# Designing a minibinder against a bacterial iron-containing redox enzyme family protein

Target sequence: MTREVYARYLTNVWHYAVHSAVVIGMAGARCVPENPKLGDYLLKHAREELGHDLWALQDLKALGIDEQAVRATRPVPACASMIGIEYYWAAHANPVGLFGWMYILEAMGDDLGSESARRIKDGLKLPEGVKFLAGHGDADEGHAADLTREITENVKPADMDDVHHVADVVADLYVRIFQQIGEAEAG

Starting binder: MSIYDRLREPARAWIYFFFGDVFDDDELEELVEETMDRLEDSPERLDRLRREGRGEDPDDDDRRRR

Backbone model:
């Protein structure tokens, strides 16, 4: 792991995190008429997501990369595709499908975020610059559990195929994001 | 396929990305399996522990899914 690879990771994180509160909020609003419990959960979760993109910008600034430089970049193709899928399901398709995306991202951050933050901080000898990773690990030992309970208790059986499908799409794109971040320098 | 099974490849990709220069392949795969064990246990097991001593009804092959 180098500072340059870590900076590319954070840059792509910022690109998708800018949209998180928006897409979760859109899905929440669309769920309210037919499933007010899911709607309520999503609207509360969207409010909690406000400002998480700023953690990535703060980390990038700690690495010497200012906001204007970040805004001048484009996300890697898989990250751009994941953002597109988020908006498609949140705004147009079945909004319950967005739970598949949330499940993949929340589970990874909640379980692996804190140890990865420690690894980066120690390995790159950073006095700061791991707020995004550490914030996800610290904020919620319970977020993945709460999300899983919400899916189990309140997602209707008829909607579960869409949740699974979106999770499949996002799992593939998530793997490709890491691959494309690693390739940007060498190939 | 369970939604938990969909976490394996993302977890492997994350682990290799952040830890691939610290651990060898056998150690990385052990970390993947430890991670999958935590992910399977954590959401449902925490709810069971919060409810004091009895887990949720384990009526599928995963022993704690409902």
């Amino acid at each position: 792991m180098t500072r340059e690879v870590y900076a590319r990771y954070l840059t792509n994180v910022w690109h998708y995190a800018v949209h998180s509160a928006v897409v979760i909020g859109m899905a929440g609003a669309r769920c309210v008429p037919e499933n007010p419990k899911l709607g309520d959960y999503l609207l509360k979760h969207a409010r909690e997501e406000l400002g998480h993109d700023l953690w990535a910008l703060q980390d990038l600034k700690a690495l010497g990369i200012d906001e204007q430089a970040v805004r001048a970049t484009r996300p890697v193709p898989a990250c751009a595709s994941m953002i597109g899928i988020e908006y498609y399901w949140a705004a147009h398709a079945n909004p319950v499908g967005l739970f598949g995306w949330m499940y993949i991202l929340e589970a990874m951050g909640d379980d692996l975020g804190s140890e990865s933050a420690r690894r980066i901080k120690d390995g790159l000898k950073l006095p700061e610059g791991v707020k995004f990773l550490a914030g996800h690990g610290d904020a919620d030992e319970g977020h993945a559990a709460d999300l899983t309970r919400e899916i189990t208790e309140n997602v209707k059986p008829a909607d579960m195929d869409d949740v699974h499908h979106v999770a499949d799409v996002v799992a593939d794109l998530y793997v490709r994001i890491f691959q494309q971040i690693g390739e940007a320098e060498a190939g | 396929m369970s939604i938990y099974d969909r976490l394996r490849e993302p977890a492997r990709a994350w682990i290799y990305f952040f830890f691939g220069d610290v651990f060898d392949d056998d150690e990385l795969e052990e970390l993947v399996e430890e991670t999958m064990d935590r992910l399977e246990d954590s959401p449902e097991r925490l709810d069971r522990l919060r409810r004091e001593g009895r887990g949720e009804d384990p009526d599928d092959d995963d022993r704690r899914r409902r």

All structures and binding effects described here came from computation, not experiment.

## 1. Leu7→Phe/Glu9→Lys/Phe18→Tyr/Arg50→Lys

The starting design was the first incumbent. In its first helix, Leu7 lay against target Tyr103, Ile104, Ala107 and Met108, Glu9 grazed target Val175, and Phe18 sat among target Met1, Tyr9, Ser116, Ile120 and Leu133. In its second helix, Arg50 was near the like-charged target Arg149.

This mutant was predicted to bind far worse. The first three positions kept their partners and Lys50 had none, so the contacts explain little. Crowding at position 7, or a hydroxyl in the largely nonpolar pocket around position 18, may have been costly.

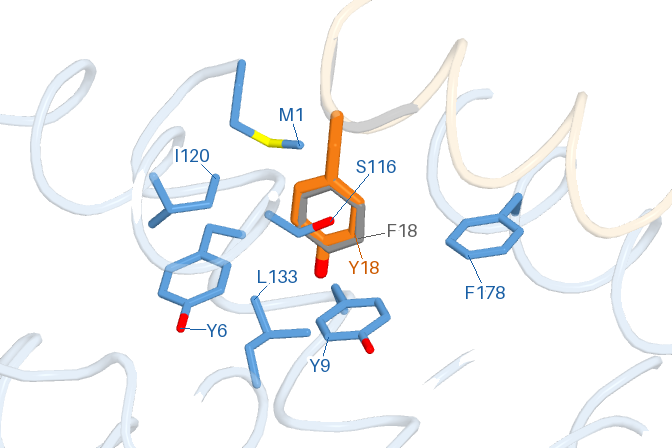
Phe18→Tyr among target Met1, Tyr9, Ile120 and Leu133, with the old side chain gray, the new one orange and target residues blue. The close-ups each come from a single predicted structure, whose polar contacts are dashed; the text goes by what most predictions agree on, which may be fewer bonds.

## 2. Pro10→Val/Thr35→Ser/Ser42→Gln/Arg50→Tyr

Binder Pro10 rested on target Ile104, Met108, Ala171 and Tyr174. Thr35 touched target Leu112, Ser42 just reached target Ala145, and Arg50 still faced target Arg149.

The mutant was predicted to bind better and became the incumbent. The binder shifted, and Tyr50 settled against target Met160, Asp161 and His164. Ser35 and Gln42 hydrogen-bonded to target Asp111 and Thr148, respectively, while Val10 kept most of the proline's partners. Trading charge repulsion for aromatic packing plausibly helped, as might removing a helical proline, but no change was tested alone.

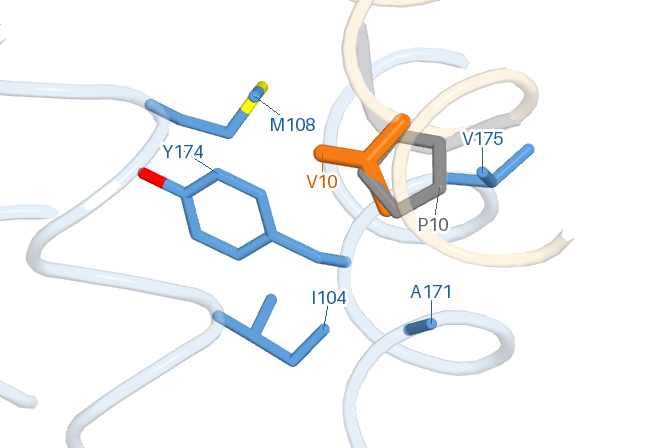
Pro10→Val beside target Ile104, Met108, Ala171 and Tyr174.

## 3. Ser35→Thr/Gln42→Ser/Leu49→Arg/Gly53→Gln

Binder Ser35 and Gln42 held their hydrogen bonds to target Asp111 and Thr148. Leu49 packed against target Ile151, Pro157 and Met160, and Gly53 skimmed target Pro157 and Ala158.

These changes were predicted to be tolerated, and the incumbent stayed. Thr35 lost its hydrogen bond, but Ser42 bonded to target Tyr103 and Thr148. Arg49 bonded to the target backbone at Ile151, Thr152 and Val155, and Gln53 covered target Pro157 and Met160. Gains and losses may have cancelled.

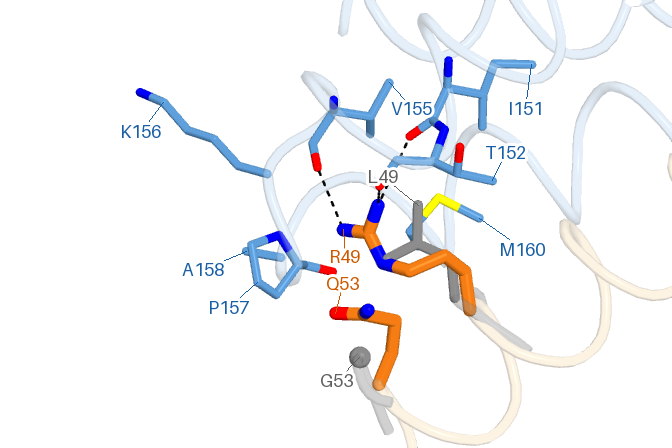
Leu49→Arg and Gly53→Gln near target Ile151, Thr152, Val155, Pro157 and Met160.

## 4. Val10→Trp/Ser35→Thr/Gln42→Glu/Leu46→Ile

Binder Val10 touched target Met108, Ala171 and Tyr174, and Leu46 touched target Tyr103, Thr148 and Ile151. Ser35 and Gln42 supplied the hydrogen bonds described above.

A weaker binder was expected from this combination. Both bonds disappeared, although Ile46 kept the leucine's partners. Trp10 lay on target Ile104, Met108 and Tyr174, while binder Trp14 lost Met108 and Tyr174. The large new ring probably displaced its neighbour one helical turn away.

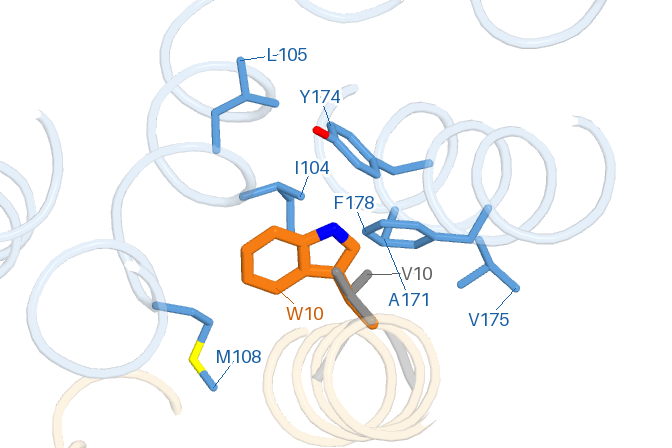
Val10→Trp with target Ile104, Met108 and Tyr174.

## 5. Arg6→Asn/Phe17→Met/Leu46→Asn/Tyr50→Gln

Binder Arg6 formed a salt bridge with target Asp168, and Phe17 nestled among target Met1, Val5, Tyr9, Phe178 and Ile181. Leu46 and Tyr50 packed near target Ile151 and Met160, respectively.

The changes were predicted to be damaging. Asn6 still hydrogen-bonded to target Asp168 and Met17 lost only target Val5, but Asn46 and Gln50 made no lasting contact. The polar amides likely could not replace the second helix's hydrophobic packing.

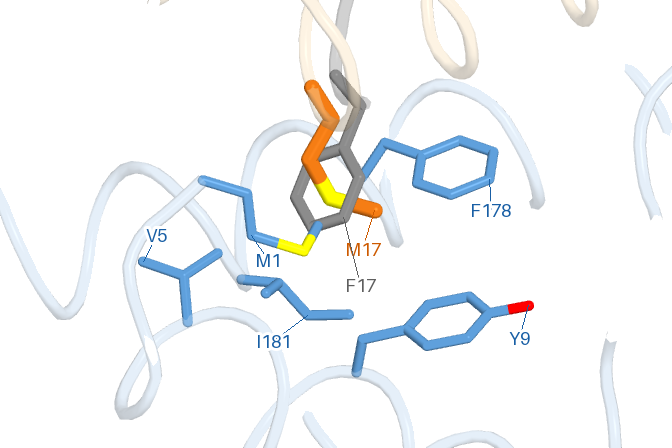
Phe17→Met among target Met1, Val5, Tyr9, Phe178 and Ile181.

## 6. Met1→Leu/Phe17→Met/Phe19→Lys/Arg45→Ser

The binder's Met1 made a backbone hydrogen bond with target His164, and Phe17 occupied its hydrophobic patch. Phe19 lay across target Glu115, Ser116 and Arg119, while Arg45 brushed target Thr148, Arg149 and Thr152.

Predicted binding was much worse. Leu1, Lys19 and Ser45 had no steady partners, Met17 lost target Met1, and binder Trp14 lost its hydrogen bond to target Ser116. Removing two nearby aromatic rings may have loosened this end of the helix, and lysine would be a poor neighbour for target Arg119.

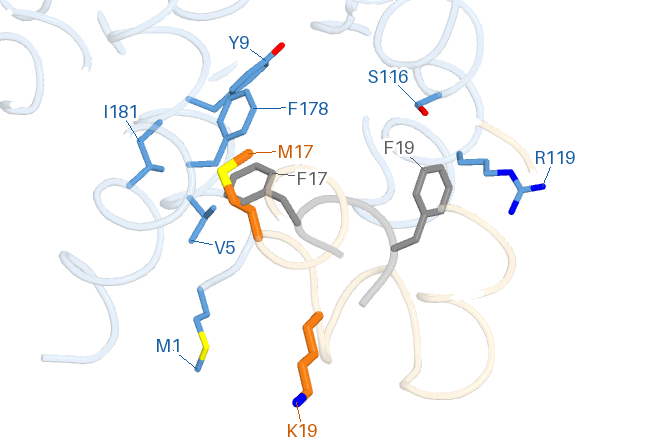
Phe17→Met and Phe19→Lys near target Tyr9, Ser116, Arg119 and Phe178.

## 7. Arg6→Gln/Glu9→Arg/Ala13→Glu/Arg38→Tyr

Binder Arg6 and Arg38 formed salt bridges with target Asp168 and Asp111, respectively. Ala13 rested on target Val175, which Glu9 only grazed.

The mutant was expected to bind about as well as the incumbent, which was retained. Both bridges vanished, but Arg9 formed another with target Asp172. Tyr38 hydrogen-bonded to the backbone of target Asp110, and Glu13 reached target Phe178 and Gln179. Neither original bridge appeared essential, perhaps because these new contacts compensated.

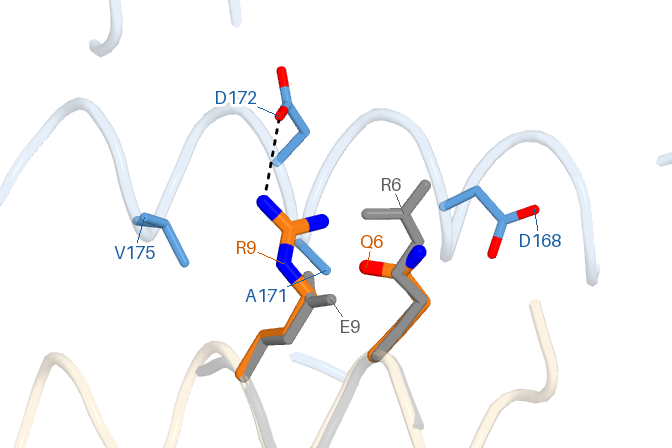
Arg6→Gln and Glu9→Arg beside target Asp168 and Asp172.

## 8. Arg6→Lys/Arg38→Lys/Gln42→Pro/Tyr50→Trp

Alongside the same two salt bridges, binder Gln42 bonded to target Thr148, and Tyr50 covered target Met160, Asp161 and His164.

This mutant was predicted to bind worse. Both lysines preserved the bridges, and Trp50 hydrogen-bonded to target Asp161. However, Pro42 lost the glutamine's bond, binder Ser35 lost its own, and binder Val10 and Trp14 left target Met108. Proline lacks the backbone NH that a helix uses, so it may have disturbed the fit.

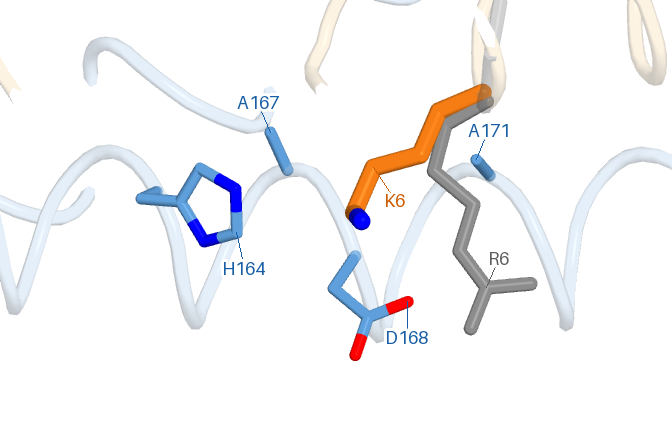
Arg6→Lys with target Ala167, Asp168 and Ala171.

## 9. Ile15→Trp/Phe18→His/Arg45→His/Arg54→Tyr

Binder Ile15 touched target Leu112, and Phe18 filled the pocket by target Ile120 and Leu133. Arg45 was in marginal contact near target Thr152, and Arg54 formed a salt bridge with target Asp161.

The combination was predicted to be damaging. Trp15 reached target Glu115 and His45 bonded to target Thr152, but Tyr54 lost the bridge. His18 gave up target Ser116 and Leu133, and binder Trp14 lost target Met108 and Tyr174. The smaller, more polar histidine probably suited the pocket poorly, though Trp15 could also have disturbed its neighbour.

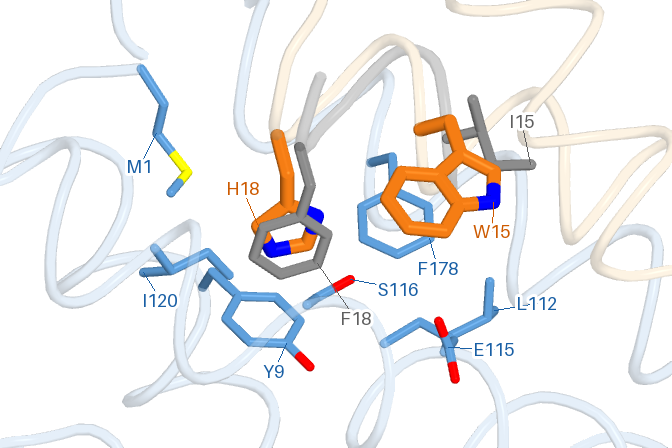
Phe18→His and Ile15→Trp near target Tyr9, Leu112, Glu115 and Ile120.

## 10. Asp5→Arg/Leu31→Met/Glu56→Leu/Asp61→Val

Binder Asp5 and Leu31 lay in the helices, and Glu56 and Asp61 in the tail. None touched the target consistently.

Predicted binding was essentially unchanged, so the incumbent remained. Only Met31 reached the target, grazing Glu115. These positions probably lay too far from the interface for their charge or shape to matter much.

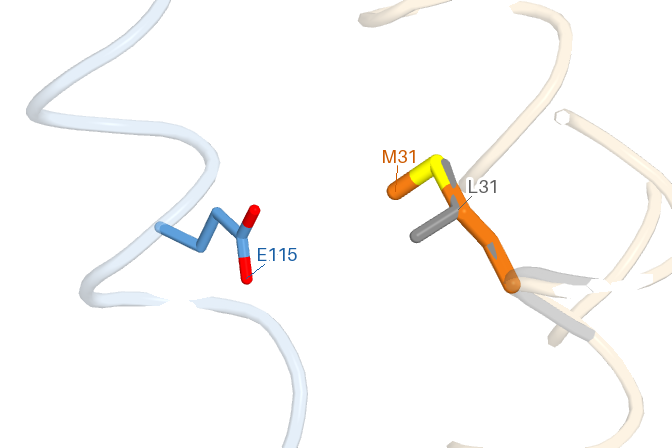
Leu31→Met beside target Glu115.

## 11. Ile3→Arg/Arg6→Pro/Asp21→Arg/Tyr50→Phe

Binder Ile3 packed against target Tyr103 and His164, Arg6 paired with target Asp168, and Tyr50 occupied the patch around target Met160. Asp21 both bridged to target Arg119 and hydrogen-bonded to the backbone of target Met1.

The result was expected to be a far weaker binder. Arg3 bonded to target His164, but Pro6 lost the salt bridge, Arg21 lost both of the aspartate's links, and Phe50 scarcely reached His164. Charge reversal beside target Arg119 and a proline in the first helix were both plausible causes.

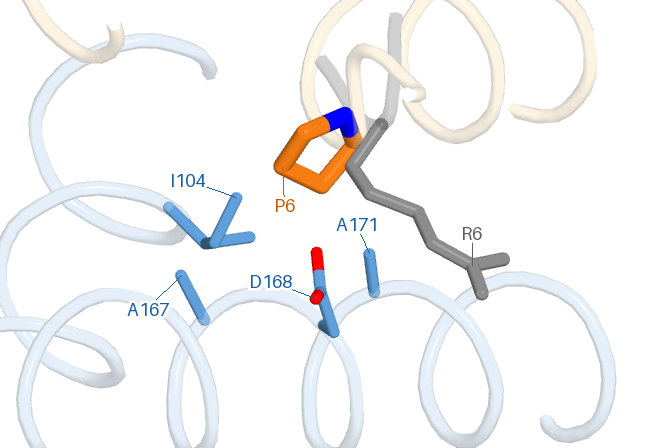
Arg6→Pro near target Ile104, Ala167 and Asp168.

## 12. Leu7→Val/Glu40→Ala/Arg45→Ala/Arg63→Gly

Binder Leu7 touched target Tyr103 and Ile104, and Arg45 brushed target Thr148, Arg149 and Thr152. Glu40 and Arg63 had no regular partners.

These changes were predicted to be advantageous, and the mutant became the incumbent. Val7 retained only target Tyr103, and Ala45 no longer approached target Arg149. Binder Gln42 lost its bond to target Thr148 but packed against target Tyr103 and Ala144. The contacts gave no clear explanation, although less bulk, relief of repulsion and alanine's preference for helices could all have contributed.

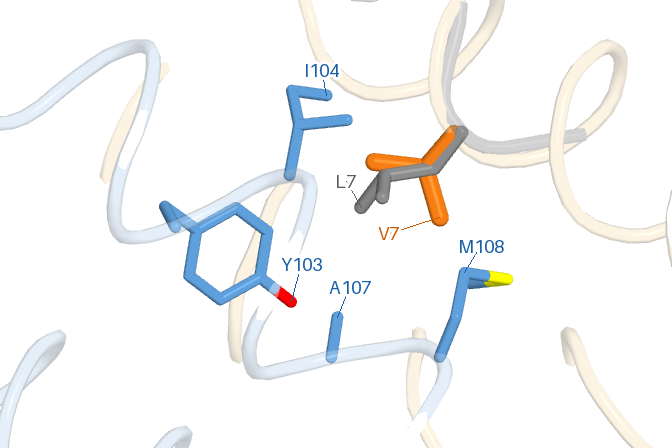
Leu7→Val beside target Tyr103, Ile104, Ala107 and Met108.

## 13. Arg6→Asn/Glu9→Ala/Ser35→Pro/Tyr50→Leu

Binder Arg6 paired with target Asp168, Glu9 skimmed target Val175, and Ser35 bonded to target Asp111. Tyr50 spanned target Met160, Asp161 and His164.

The mutant was predicted to bind worse than the new incumbent. Asn6 kept a hydrogen bond, and Ala9 made little difference to the contacts, but Leu50 lost target Asp161. Pro35 moved onto target Met108, which binder Val10 and Trp14 lost. Another helical proline may have upset the packing, with the smaller residue at position 50 adding to the cost.

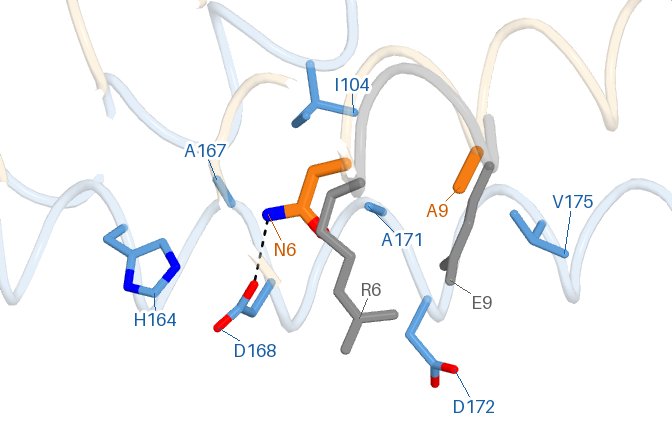
Arg6→Asn and Glu9→Ala near target Asp168, Ala171 and Val175.

## 14. Val7→Ala/Val22→Asp/Asp26→Ala/Ser35→Thr

Binder Val7 touched target Tyr103, Val22 lay against target Arg119, and Ser35 bonded to target Asp111. Asp26 had no stable contact.

The set was predicted to be tolerated without improving on the incumbent, which stayed. Ala7 only grazed target Met108, but binder Ile3 took over the contact with target Tyr103. Asp22 formed a salt bridge with target Arg119, Thr35 exchanged the hydrogen bond for packing on target Leu112, and Ala26 remained free. These exchanges seemed to balance.

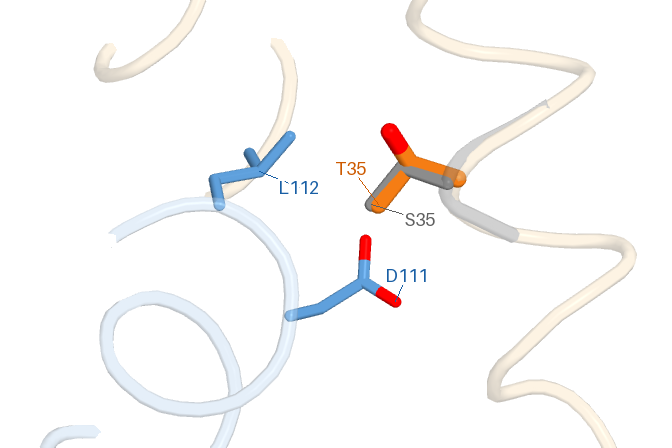
Ser35→Thr with target Asp111 and Leu112.

## 15. Ile3→Asn/Arg6→His/Ala11→Trp/Phe18→Asn

Binder Ile3 touched target His164, Arg6 paired with target Asp168, and Ala11 sat against target Met108. Phe18 filled its pocket by target Ile120 and Leu133.

This mutant was predicted to bind far worse, and it could not be placed reliably on the target, so its contacts were unknown. Asparagine may have left the pocket underfilled, and tryptophan may have been too large for the alanine's space.

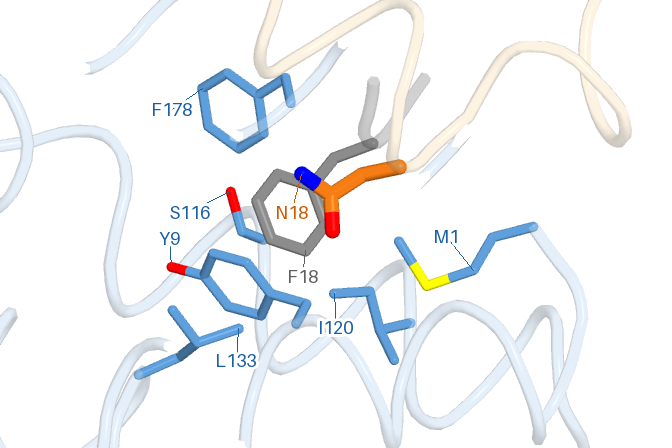
Phe18→Asn with target Met1, Tyr9, Ile120 and Leu133.

## What the predictions favor

The best design was mutant 12, which also carried the changes from mutant 2. It was predicted to bind better than the starting design, with a confidently modelled interface.

Final binder: MSIYDRVREVARAWIYFFFGDVFDDDELEELVEESMDRLADQPEALDRLYREGRGEDPDDDDGRRR

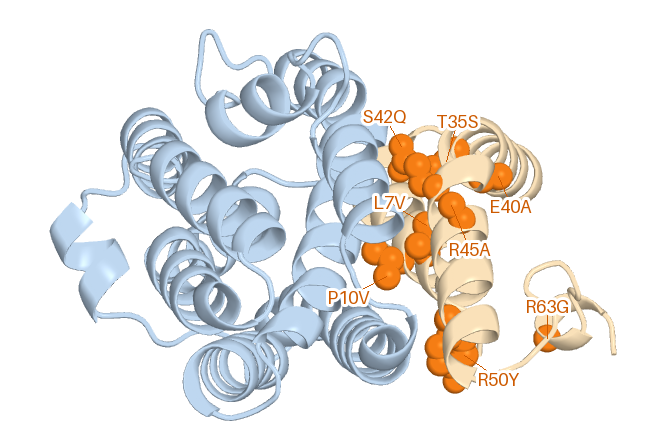
The final complex, with the target pale blue, the binder pale orange and side chains that differ from the start shown as orange spheres.

Because changes came in groups, preferences at individual positions remain inferences. The predictions favor an aromatic cluster on the binder's first helix: Trp14 against target Met108 and Tyr174, Phe17 against target Phe178 and Ile181, Phe18 by target Ile120 and Leu133, and Phe19 across target Arg119. Trp14 was never replaced, but its packing often suffered in mutants predicted to bind worse. Compact side chains at binder positions 7, 10 and 11 appear to leave the cluster room.

On the second helix, they favor leucine at position 46 by target Tyr103 and Ile151, and tyrosine at position 50 by target Met160, Asp161 and His164. Binder Asp21 complements target Arg119. The polar contacts at binder positions 6, 35, 38 and 42 look more exchangeable, as does Leu49.

The predictions argue against helical prolines at binder positions 6, 35 and 42, large rings at 7, 10 and 11, and polar replacements at 18 and 46. They also disfavor positive charges facing the target's Arg119 or Arg149.